Side-chain substitutions in an antibody Fv designed against L-rhamnose mutarotase

The target was L-rhamnose mutarotase from the Terrabacteria group, an enzyme that interconverts the anomers of L-rhamnose. The site comprised hydrophobic strand residues, adjoining helices and a loop rich in acidic residues and glycine. All structures and effects on binding came from a model that predicted each complex and scored its interface; none was measured.

Target sequence: MTQRSAFVLRVRPECVDEYVEAHREVWPEMLEALKGAGIRNYTIFRAGSEMFGYFEADDLDAAERYLSQQEICTRWQDAMARLLEERVPDGGPPPLLEVFRLE

Starting Fv: VH: EVQLVQSGAEVKKPGESLKISCKGSGYDFTKGYIAWVRQMPGKGLEWMGMIRPSDSKTRYSPSFQGQVTISADKSITTAYLQWSSLKASDTAMYYCARMLGIWQGHLDYWGQGTLVTVSS VL: DIVMTQTPLSSPVTLGQPASISCRSSQSVSRYFFINELSWLQQRPGQPPRLLIYKVPSRASGVPDRFSGSGAGTDFTLKISRVEAEDVGVYYCMQGLKHPYTFGGGTKVEIK

A model of the two together, with the target as the first chain:
């Protein structure tokens, strides 16, 4: 059964172009880690400085365990972290909850 | 080279005031945070709070809120920890450390520590 | 506050043998992108703490590869594959997800 997850991130307004450009050429090792986790249909949409991400996997818990062991994920997040807005709740924004899906 | 250099050891009596310092060099001091961490003799590490020098925004651990003051002067790349009235229970080693931002919640560089001894 | 619990409190180990330190948090310390805001610090006798591992499992610059971190969510482990004399000290885990940031109680590694 396909599981789904979504998130919202805010990028510093002056860093939006850099964030978008970084996602045109995501590092090959990062892409391999996402594929190895079983992540599919990973899509990020932008509205201004807000980024809306969506992805699927057959087992999100397994995907999380796999990705949390990959050093490349930390390196990618470190590269992105300086672009992110710091005015967020402690621990970052919560995951989004699914309220509707058309099969 | 990133360095955090703290002021020297202090011997004080209860009721006295104290301000200790942490001077950063080798990086843009206005990026990220300076944290203060207490280590009582023979004990573990305790988070006291942090300051973002760019705008002096501070966050305190609830255990230390109202007990100390954290401040910074970015023009001299220095952060401070201050008591208005020391207690014997304030005897400890105090470290400053750098945190690059809330998306990188780890302390990557540490000062050498300032030993504060408060006794009658 | 997120409570960090380390075990064991003391880990006497023979030179050249492995050591393993556990850290458990009272709630998840993972971020949205599967990033663990869990770090490990080493404090050698008489010295300030030093960052070993950040965002488990990433090693900090200059840290030997005999140090490794693992885990996710609430359950984390620091391993030293072959303990050397210079590894004597106290090791702390720290969560950096939710303020106030908190440390484990420490694990003393010593040569027996």
């Amino acid at each position: 059964m396909t599981q789904r997850s979504a998130f919202v991130l805010r990028v510093r307004p002056e860093c939006v172009d850099e964030y978008v450009e970084a996602h045109r050429e995501v590092w090959p090792e990062m892409l391999e880690a996402l594929k190895g986790a079983g992540i599919r249909n990973y899509t990020i949409f932008r509205a201004g400085s807000e980024m809306f991400g969506y992805f699927e996997a057959d087992d999100l818990d397994a995907a999380e365990r796999y990705l949390s062991q990959q050093e490349i994920c930390t390196r990618w997040q470190d590269a992105m972290a300086r672009l992110l807005e710091e005015r967020v709740p402690d621990g970052g924004p919560p995951p989004l909850l699914e309220v509707f899906r058309l099969e | 080279e990133v360095q955090l250099v703290q002021s020297g050891a202090e011997v004080k009596k209860p009721g006295e005031s104290l301000k200790i310092s942490c001077k950063g060099s080798g990086y843009d001091f206005t990026k990220g945070y300076i944290a203060w961490v207490r280590q009582m003799p023979g004990k573990g590490l305790e988070w006291m709070g942090m300051i973002r020098p760019s705008d002096s925004k501070t966050r305190y651990s609830p255990s230390f809120q109202g007990q100390v003051t954290i401040s910074a002067d970015k023009s001299i790349t220095t952060a401070y920890l201050q008591w208005s009235s020391l207690k014997a229970s304030d005897t400890a080693m105090y470290y400053c450390a750098r945190m690059l931002g809330i998306w990188q919640g780890h302390l990557d560089y540490w000062g050498q520590g300032t030993l504060v001894t408060v006794s009658s | 506050d997120i409570v960090m619990t380390q075990t064991p409190l003391s880990s006497p180990v023979t030179l050249g043998q492995p050591a393993s330190i556990s850290c458990r948090s009272s709630q998840s310390v993972s971020r949205y992108f599967f990033i663990n805001e869990l770090s490990w610090l080493q404090q050698r006798p008489g010295q300030p703490p030093r960052l070993l591992i950040y965002k488990v499992p990433s090693r900090a610059s200059g840290v030997p590869d005999r140090f490794s971190g693992s885990g996710a969510g609430t359950d984390f482990t620091l391993k030293i594959s072959r303990v050397e004399a210079e590894d004597v000290g106290v090791y702390y885990c720290m969560q950096g997800l939710k303020h106030p940031y908190t440390f484990g109680g420490g694990t003393k590694v010593e040569i027996k």

Numbering ran sequentially along each chain. Binder residues are marked VH or VL, and unmarked residues belong to the target. In the starting model, CDR-L1 lay against the strands and helices, CDR-L2 met the region around Thr74, and CDR-H3 reached from Gln77 to Val88. CDR-H1, CDR-H2 and CDR-L3 faced the loop bearing Glu86, Asp90 and Gly91. Each candidate was built on and compared with the current lead, initially the starting Fv.

The first candidate, VL p.Phe34Tyr in CDR-L1, was predicted to impair binding severely. The phenylalanine had rested against Phe55, Glu64 and Leu67, whereas the variant could not be placed reliably on the target. Tyrosine adds only a hydroxyl, which may have been costly to bury in these largely nonpolar surroundings.

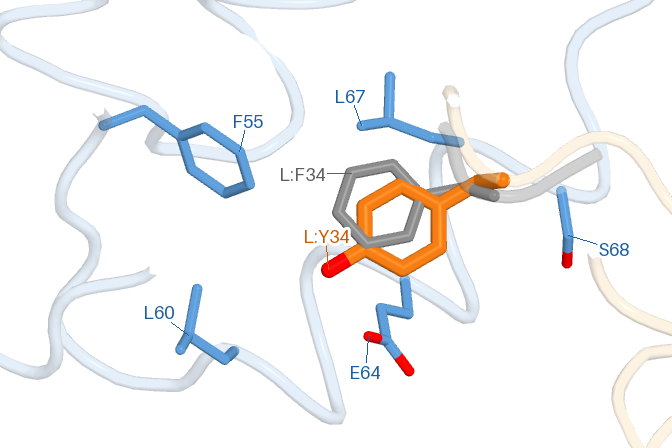
VL p.Phe34Tyr laid onto the earlier pose, with the old side chain gray, the new one orange and target Phe55, Glu64 and Leu67 blue. Only one of the repeated predictions is pictured each time, with dashes for its possible hydrogen bonds; the text counts only contacts that most of the models share.

With VH p.Trp103Ala in CDR-H3, predicted affinity decreased sharply. The tryptophan had lain against Leu84 and Val88 and hydrogen-bonded to the Glu85 backbone, while its own backbone bonded to Gln77. No dependable complex emerged with alanine, probably because a methyl group offered neither the surface nor the hydrogen-bond donor of an indole.

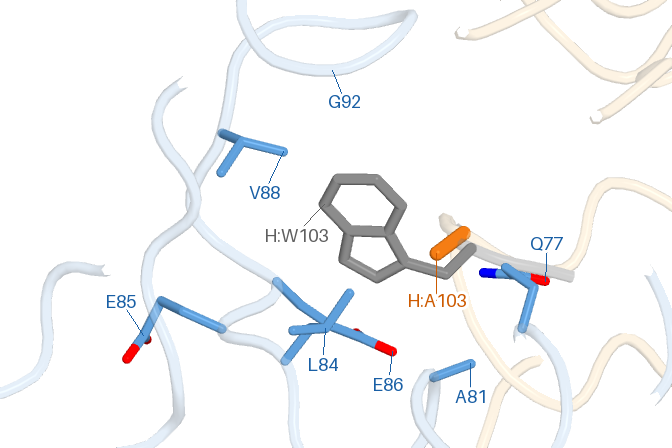
VH p.Trp103Ala superimposed on the earlier pose, near target Gln77, Leu84, Glu85 and Val88.

VL p.His99Thr in CDR-L3 came out ahead in the prediction and became the current lead. Histidine had only grazed Asp90, but threonine settled against it and formed hydrogen bonds through both backbone and side chain. The short, hydroxyl-bearing residue apparently placed its donors at a better distance from this acidic loop.

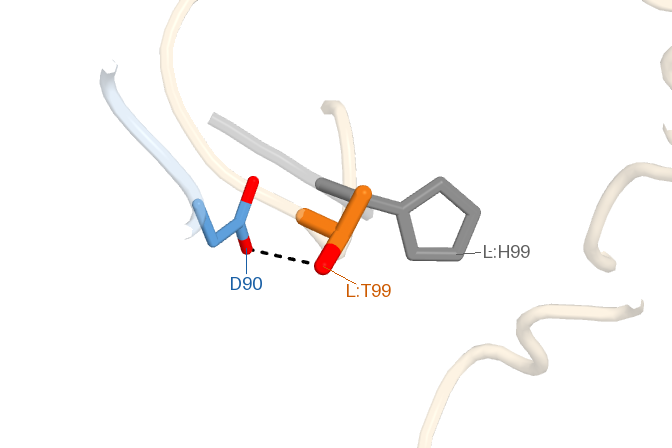
VL p.His99Thr beside target Asp90.

VL p.Tyr32Ser in CDR-L1 was expected to hurt binding. In the current lead, the tyrosine covered Phe7, Leu9 and Pro93. Serine made no persistent contact, and nearby VL Ile35 lost its packing against Cys73. Keeping a hydroxyl seemed insufficient without the ring that reached this hydrophobic patch.

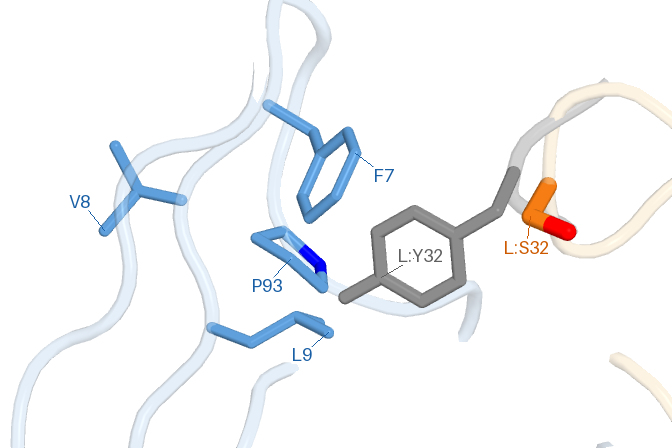
VL p.Tyr32Ser with target Phe7, Leu9 and Pro93.

The paired substitution VH p.Lys31Glu/VL p.Phe33Leu, in CDR-H1 and CDR-L1, was favored by the calculation, and both changes entered the current lead. VH position 31 had no lasting target contact before or after. VL Leu33 kept the phenylalanine's contact with Phe55 but gave up Ala63, Glu64 and Leu67. Elsewhere, VL Asn36 gained a hydrogen bond to Ser68 and framework VL Ala72 met Glu64, while the VH Arg52 salt bridge to Glu86 and the VL Leu97 backbone bond to Gly91 disappeared. The smaller leucine may have let the light chain settle closer to the helix, but neither substitution was tested alone.

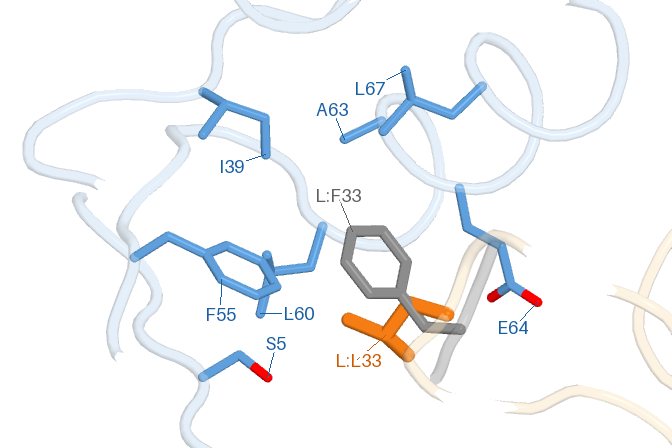
VL p.Phe33Leu among target Phe55, Ala63, Glu64 and Leu67.

VL p.Lys98Tyr in CDR-L3 came out far behind in the prediction. Both side chains lay against Asp90 and Gly91, so local contacts did not explain the result. More distantly, VL Leu33, VL Asn36 and VL Ala72 lost their contacts with Phe55, Ser68 and Glu64, respectively, while polar interactions with Gln77, Glu86 and Gly91 returned. This exchange suggested a less favorable seating of the Fv.

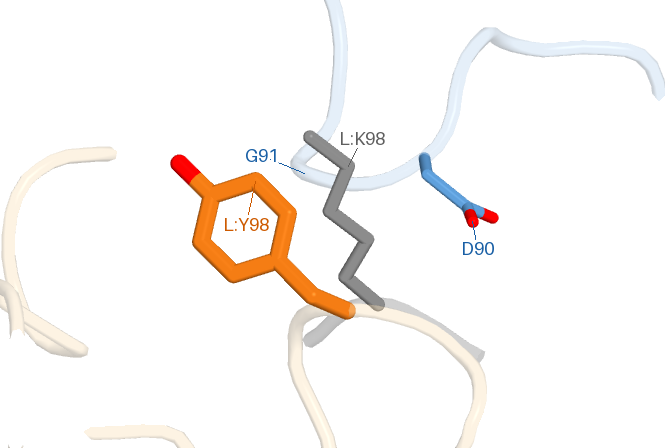
VL p.Lys98Tyr next to target Asp90 and Gly91.

The calculation strongly disfavored VH p.Gln104Lys in CDR-H3. Glutamine had hydrogen-bonded to Asp78 and touched Ala81. Lysine merely leaned on Asp78, forming no salt bridge despite its complementary charge, and the hydrogen bonds from VL Tyr54 to Asp78 and VL Asn36 to Ser68 were lost. The geometry of the amide appeared to matter more than charge.

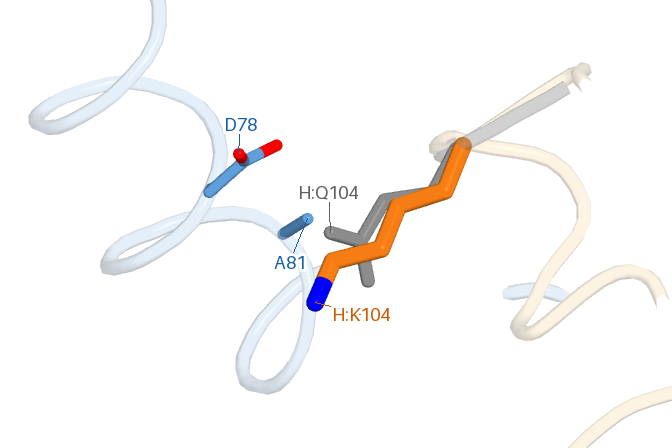
VH p.Gln104Lys facing target Asp78 and Ala81.

For VL p.Ser58Lys in CDR-L2, predicted affinity decreased greatly. Serine had sat against Thr74 and hydrogen-bonded to it, while the lysine variant had no trustworthy binding orientation. A long, charged side chain may not have fitted where this loop approached the helix.

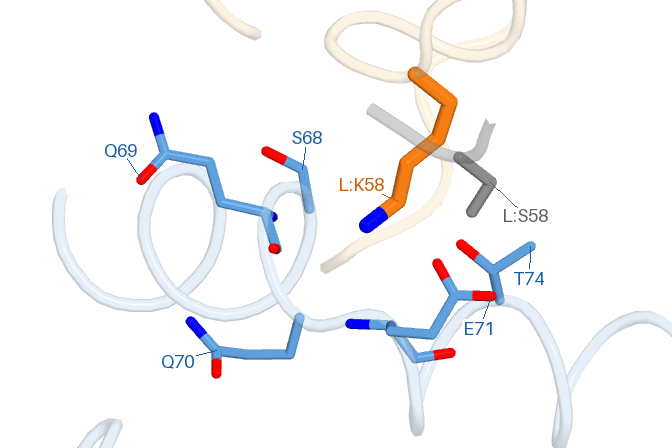
VL p.Ser58Lys near target Gln69, Gln70, Glu71 and Thr74.

VH p.Gln104Ile in CDR-H3 was expected to hurt binding badly. The model could not settle on a complex, and isoleucine had no side-chain donor to replace the glutamine's bond to Asp78. Together with the lysine result, this implied that neither a hydrophobic branch nor a positive charge could stand in for the neutral amide.

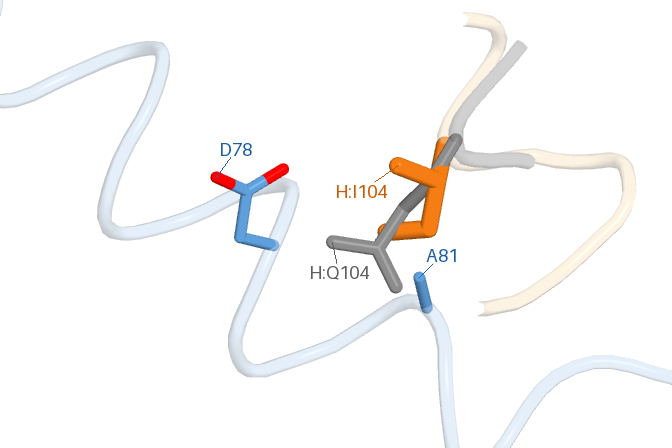
VH p.Gln104Ile alongside target Asp78 and Ala81.

VH p.Arg59Trp/VL p.Phe34Met, spanning CDR-H2 and CDR-L1, was predicted to impair binding greatly. In the current lead, the arginine formed a salt bridge with Asp90 and the phenylalanine contacted Leu67; the variant's placement was uncertain. Loss of the charge pair, exchange of a rigid ring for a flexible chain, or both could have been responsible.

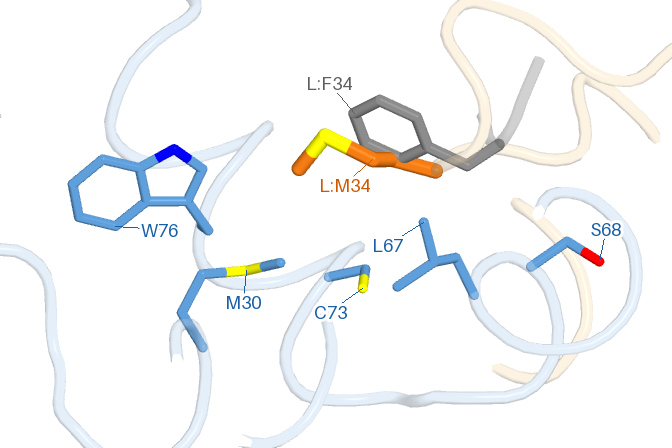
VL p.Phe34Met with target Met30, Leu67, Cys73 and Trp76.

Predicted affinity decreased with VL p.Arg59Leu in CDR-L2. Arginine and leucine each made only glancing contact with Glu71, so the contacts offered no clear explanation. A longer-range attraction between the arginine and that glutamate may have been lost.

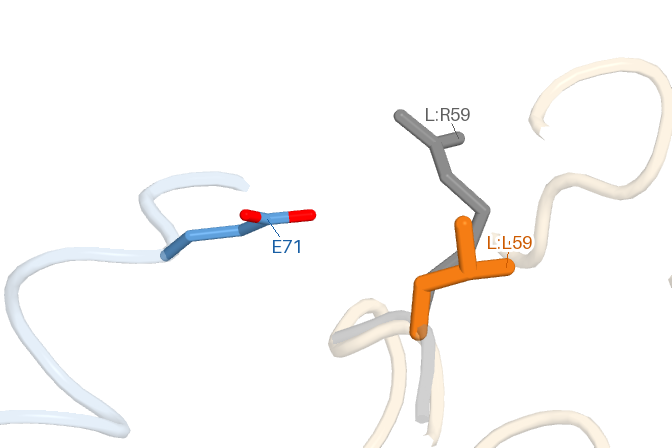
VL p.Arg59Leu opposite target Glu71.

VH p.Trp103Glu/VL p.Leu33Ile, in CDR-H3 and CDR-L1, was heavily disfavored by the calculation. The tryptophan had engaged Leu9, Leu84, Val88, Pro93 and the Glu85 backbone, whereas glutamate only brushed Ala81. The isoleucine retained Phe55 and added Ala63 and Glu64. A carboxylate among hydrophobic and acidic residues seemed the likelier cause, consistent with the earlier alanine result, although the two effects were not separated.

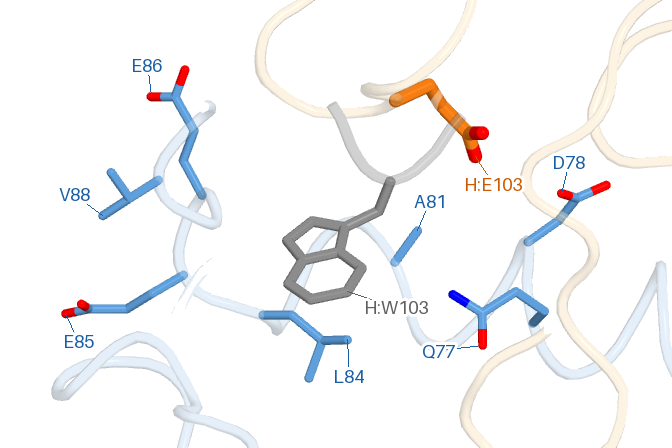
VH p.Trp103Glu amid target Ala81, Leu84, Glu85 and Val88.

The CDR-L3 substitution VL p.Leu97Glu fell far behind in the prediction. Leucine had lain on Gly91, but glutamate scarcely reached Gly91 or Gly92. VH Trp103 also lost Leu9, VL Leu33 lost Phe55, and VL Asn36 no longer bonded to Ser68. Repulsion from nearby Asp90 may have compounded the loss of nonpolar packing.

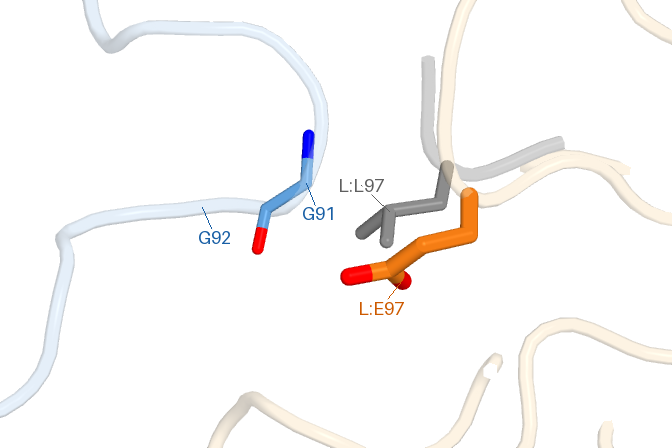
VL p.Leu97Glu beside target Gly91 and Gly92.

VH p.Gly101Tyr/VL p.Phe34Trp enlarged residues in CDR-H3 and CDR-L1 and was expected to hurt binding severely. The glycine had been in marginal contact with Glu86 and the phenylalanine had rested on Leu67, but no credible arrangement was found for the variant. Crowding at either position was plausible, and neither could be singled out.

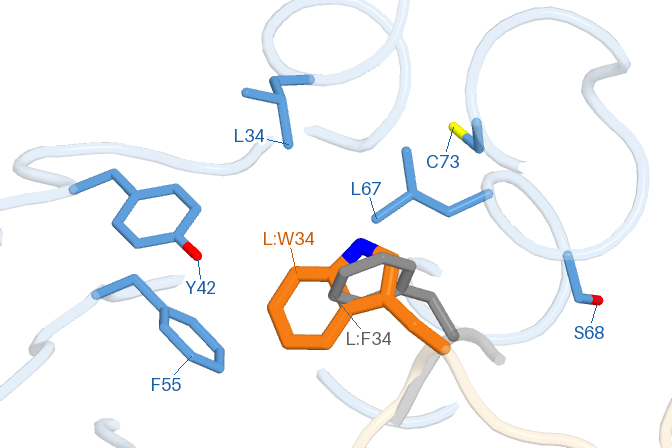
VL p.Phe34Trp among target Leu34, Tyr42, Phe55 and Leu67.

VH p.Trp103Leu in CDR-H3 caused a large decrease in predicted affinity. Its complex could not be modelled with confidence. Although hydrophobic, leucine presumably could not span Leu9, Leu84, Val88 and Pro93 as the indole had, and its side chain could not donate a hydrogen bond to the Glu85 backbone.

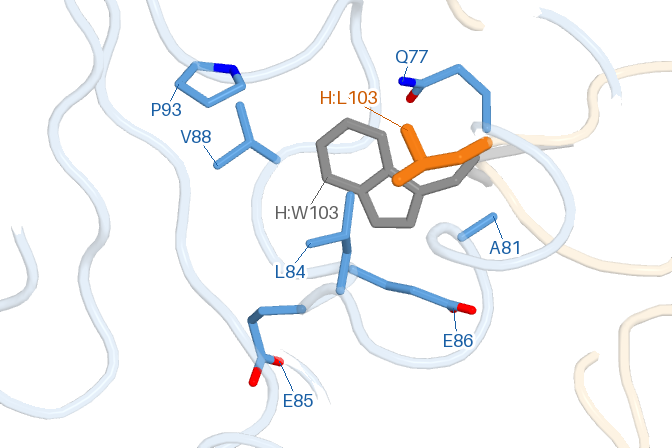
VH p.Trp103Leu with target Leu84, Glu85, Val88 and Pro93.

VL p.Ser58Gly in CDR-L2 was predicted to improve binding and was carried into the current lead. Glycine gave up the serine's hydrogen bond to Thr74 and only skimmed Glu71 and Thr74, and the bond from VL Asn36 to Ser68 also vanished. However, VL Pro57 gained packing against Gln70, and VL Arg59 formed a backbone hydrogen bond with Glu71. Removing the side chain probably let the neighboring residues fit the target more closely, a reading that also suited the lysine result.

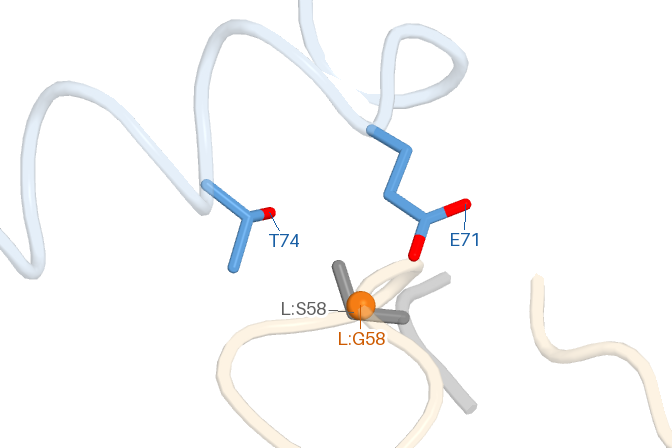
VL p.Ser58Gly near target Glu71 and Thr74.

VH p.Glu31Tyr/VL p.Leu97Arg, in CDR-H1 and CDR-L3, came out behind in the prediction. The tyrosine reached Arg82 from a position previously out of contact, and VL Arg59 gained a salt bridge with Glu71. VL Arg97, however, traded the leucine's packing on Gly91 for faint contact with Gly91 and Gly92. That loss echoed the glutamate variant and may have outweighed the gains, though neither substitution was isolated.

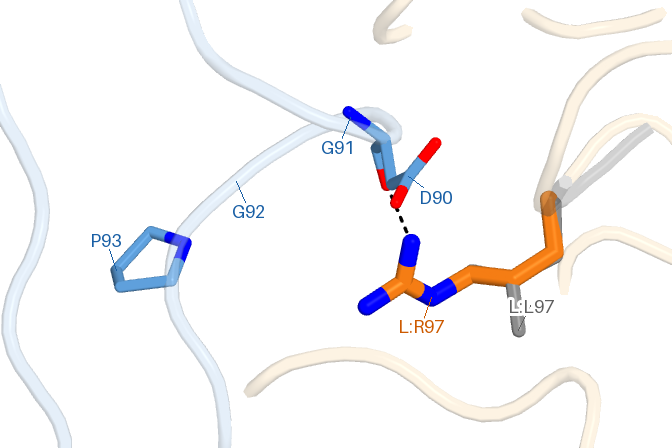
VL p.Leu97Arg along target Asp90, Gly91, Gly92 and Pro93.

The best design overall was therefore VH p.Lys31Glu/VL p.Phe33Leu/VL p.Ser58Gly/VL p.His99Thr. It came out far ahead of the starting Fv in the prediction, and its interface was modelled with confidence.

Final Fv: VH: EVQLVQSGAEVKKPGESLKISCKGSGYDFTEGYIAWVRQMPGKGLEWMGMIRPSDSKTRYSPSFQGQVTISADKSITTAYLQWSSLKASDTAMYYCARMLGIWQGHLDYWGQGTLVTVSS VL: DIVMTQTPLSSPVTLGQPASISCRSSQSVSRYLFINELSWLQQRPGQPPRLLIYKVPGRASGVPDRFSGSGAGTDFTLKISRVEAEDVGVYYCMQGLKTPYTFGGGTKVEIK

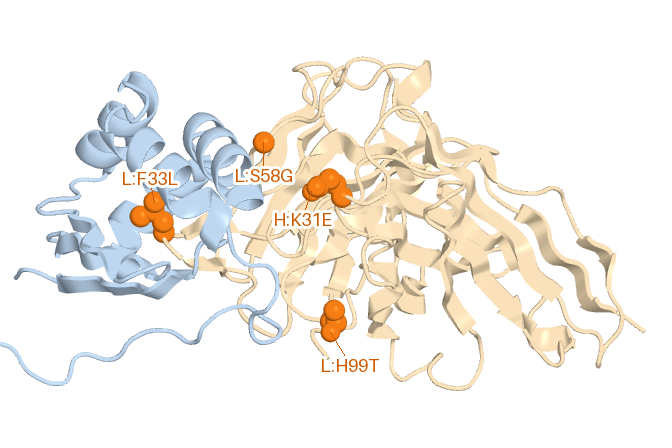
The whole final complex, with the target pale blue, the binder pale orange and the side chains differing from the start as orange spheres.

Taken together, the predictions favored closely fitted hydrophobic residues over the target's nonpolar surface. These were tryptophan at VH 103, against Leu9, Leu84, Val88 and Pro93 and bonded to the Glu85 backbone; phenylalanine at VL 34, against Phe55 and Leu67; and tyrosine at VL 32, over Phe7 and Leu9. Leucine suited VL 97, against Gly91. Leucine at VL 33 finally contacted target Leu34, Tyr42 and Phe55, although its predicted benefit was seen only together with VH Glu31.

At the acidic residues, the calculation preferred well-placed neutral donors: glutamine at VH 104 for Asp78 and threonine at VL 99 for Asp90. The best design also retained the VH Tyr33 hydrogen bond to Glu86 and salt bridges from VH Arg59 to Asp90 and VL Lys55 to Asp78. Glycine was favored at VL 58, as was keeping VL Arg59 and VL Lys98. The predictions argued against shrinking VH Trp103 or VL Tyr32, adding even a hydroxyl to VL Phe34, and introducing charge at VH 104, VL 58 or VL 97, even where an opposite charge lay nearby on the target.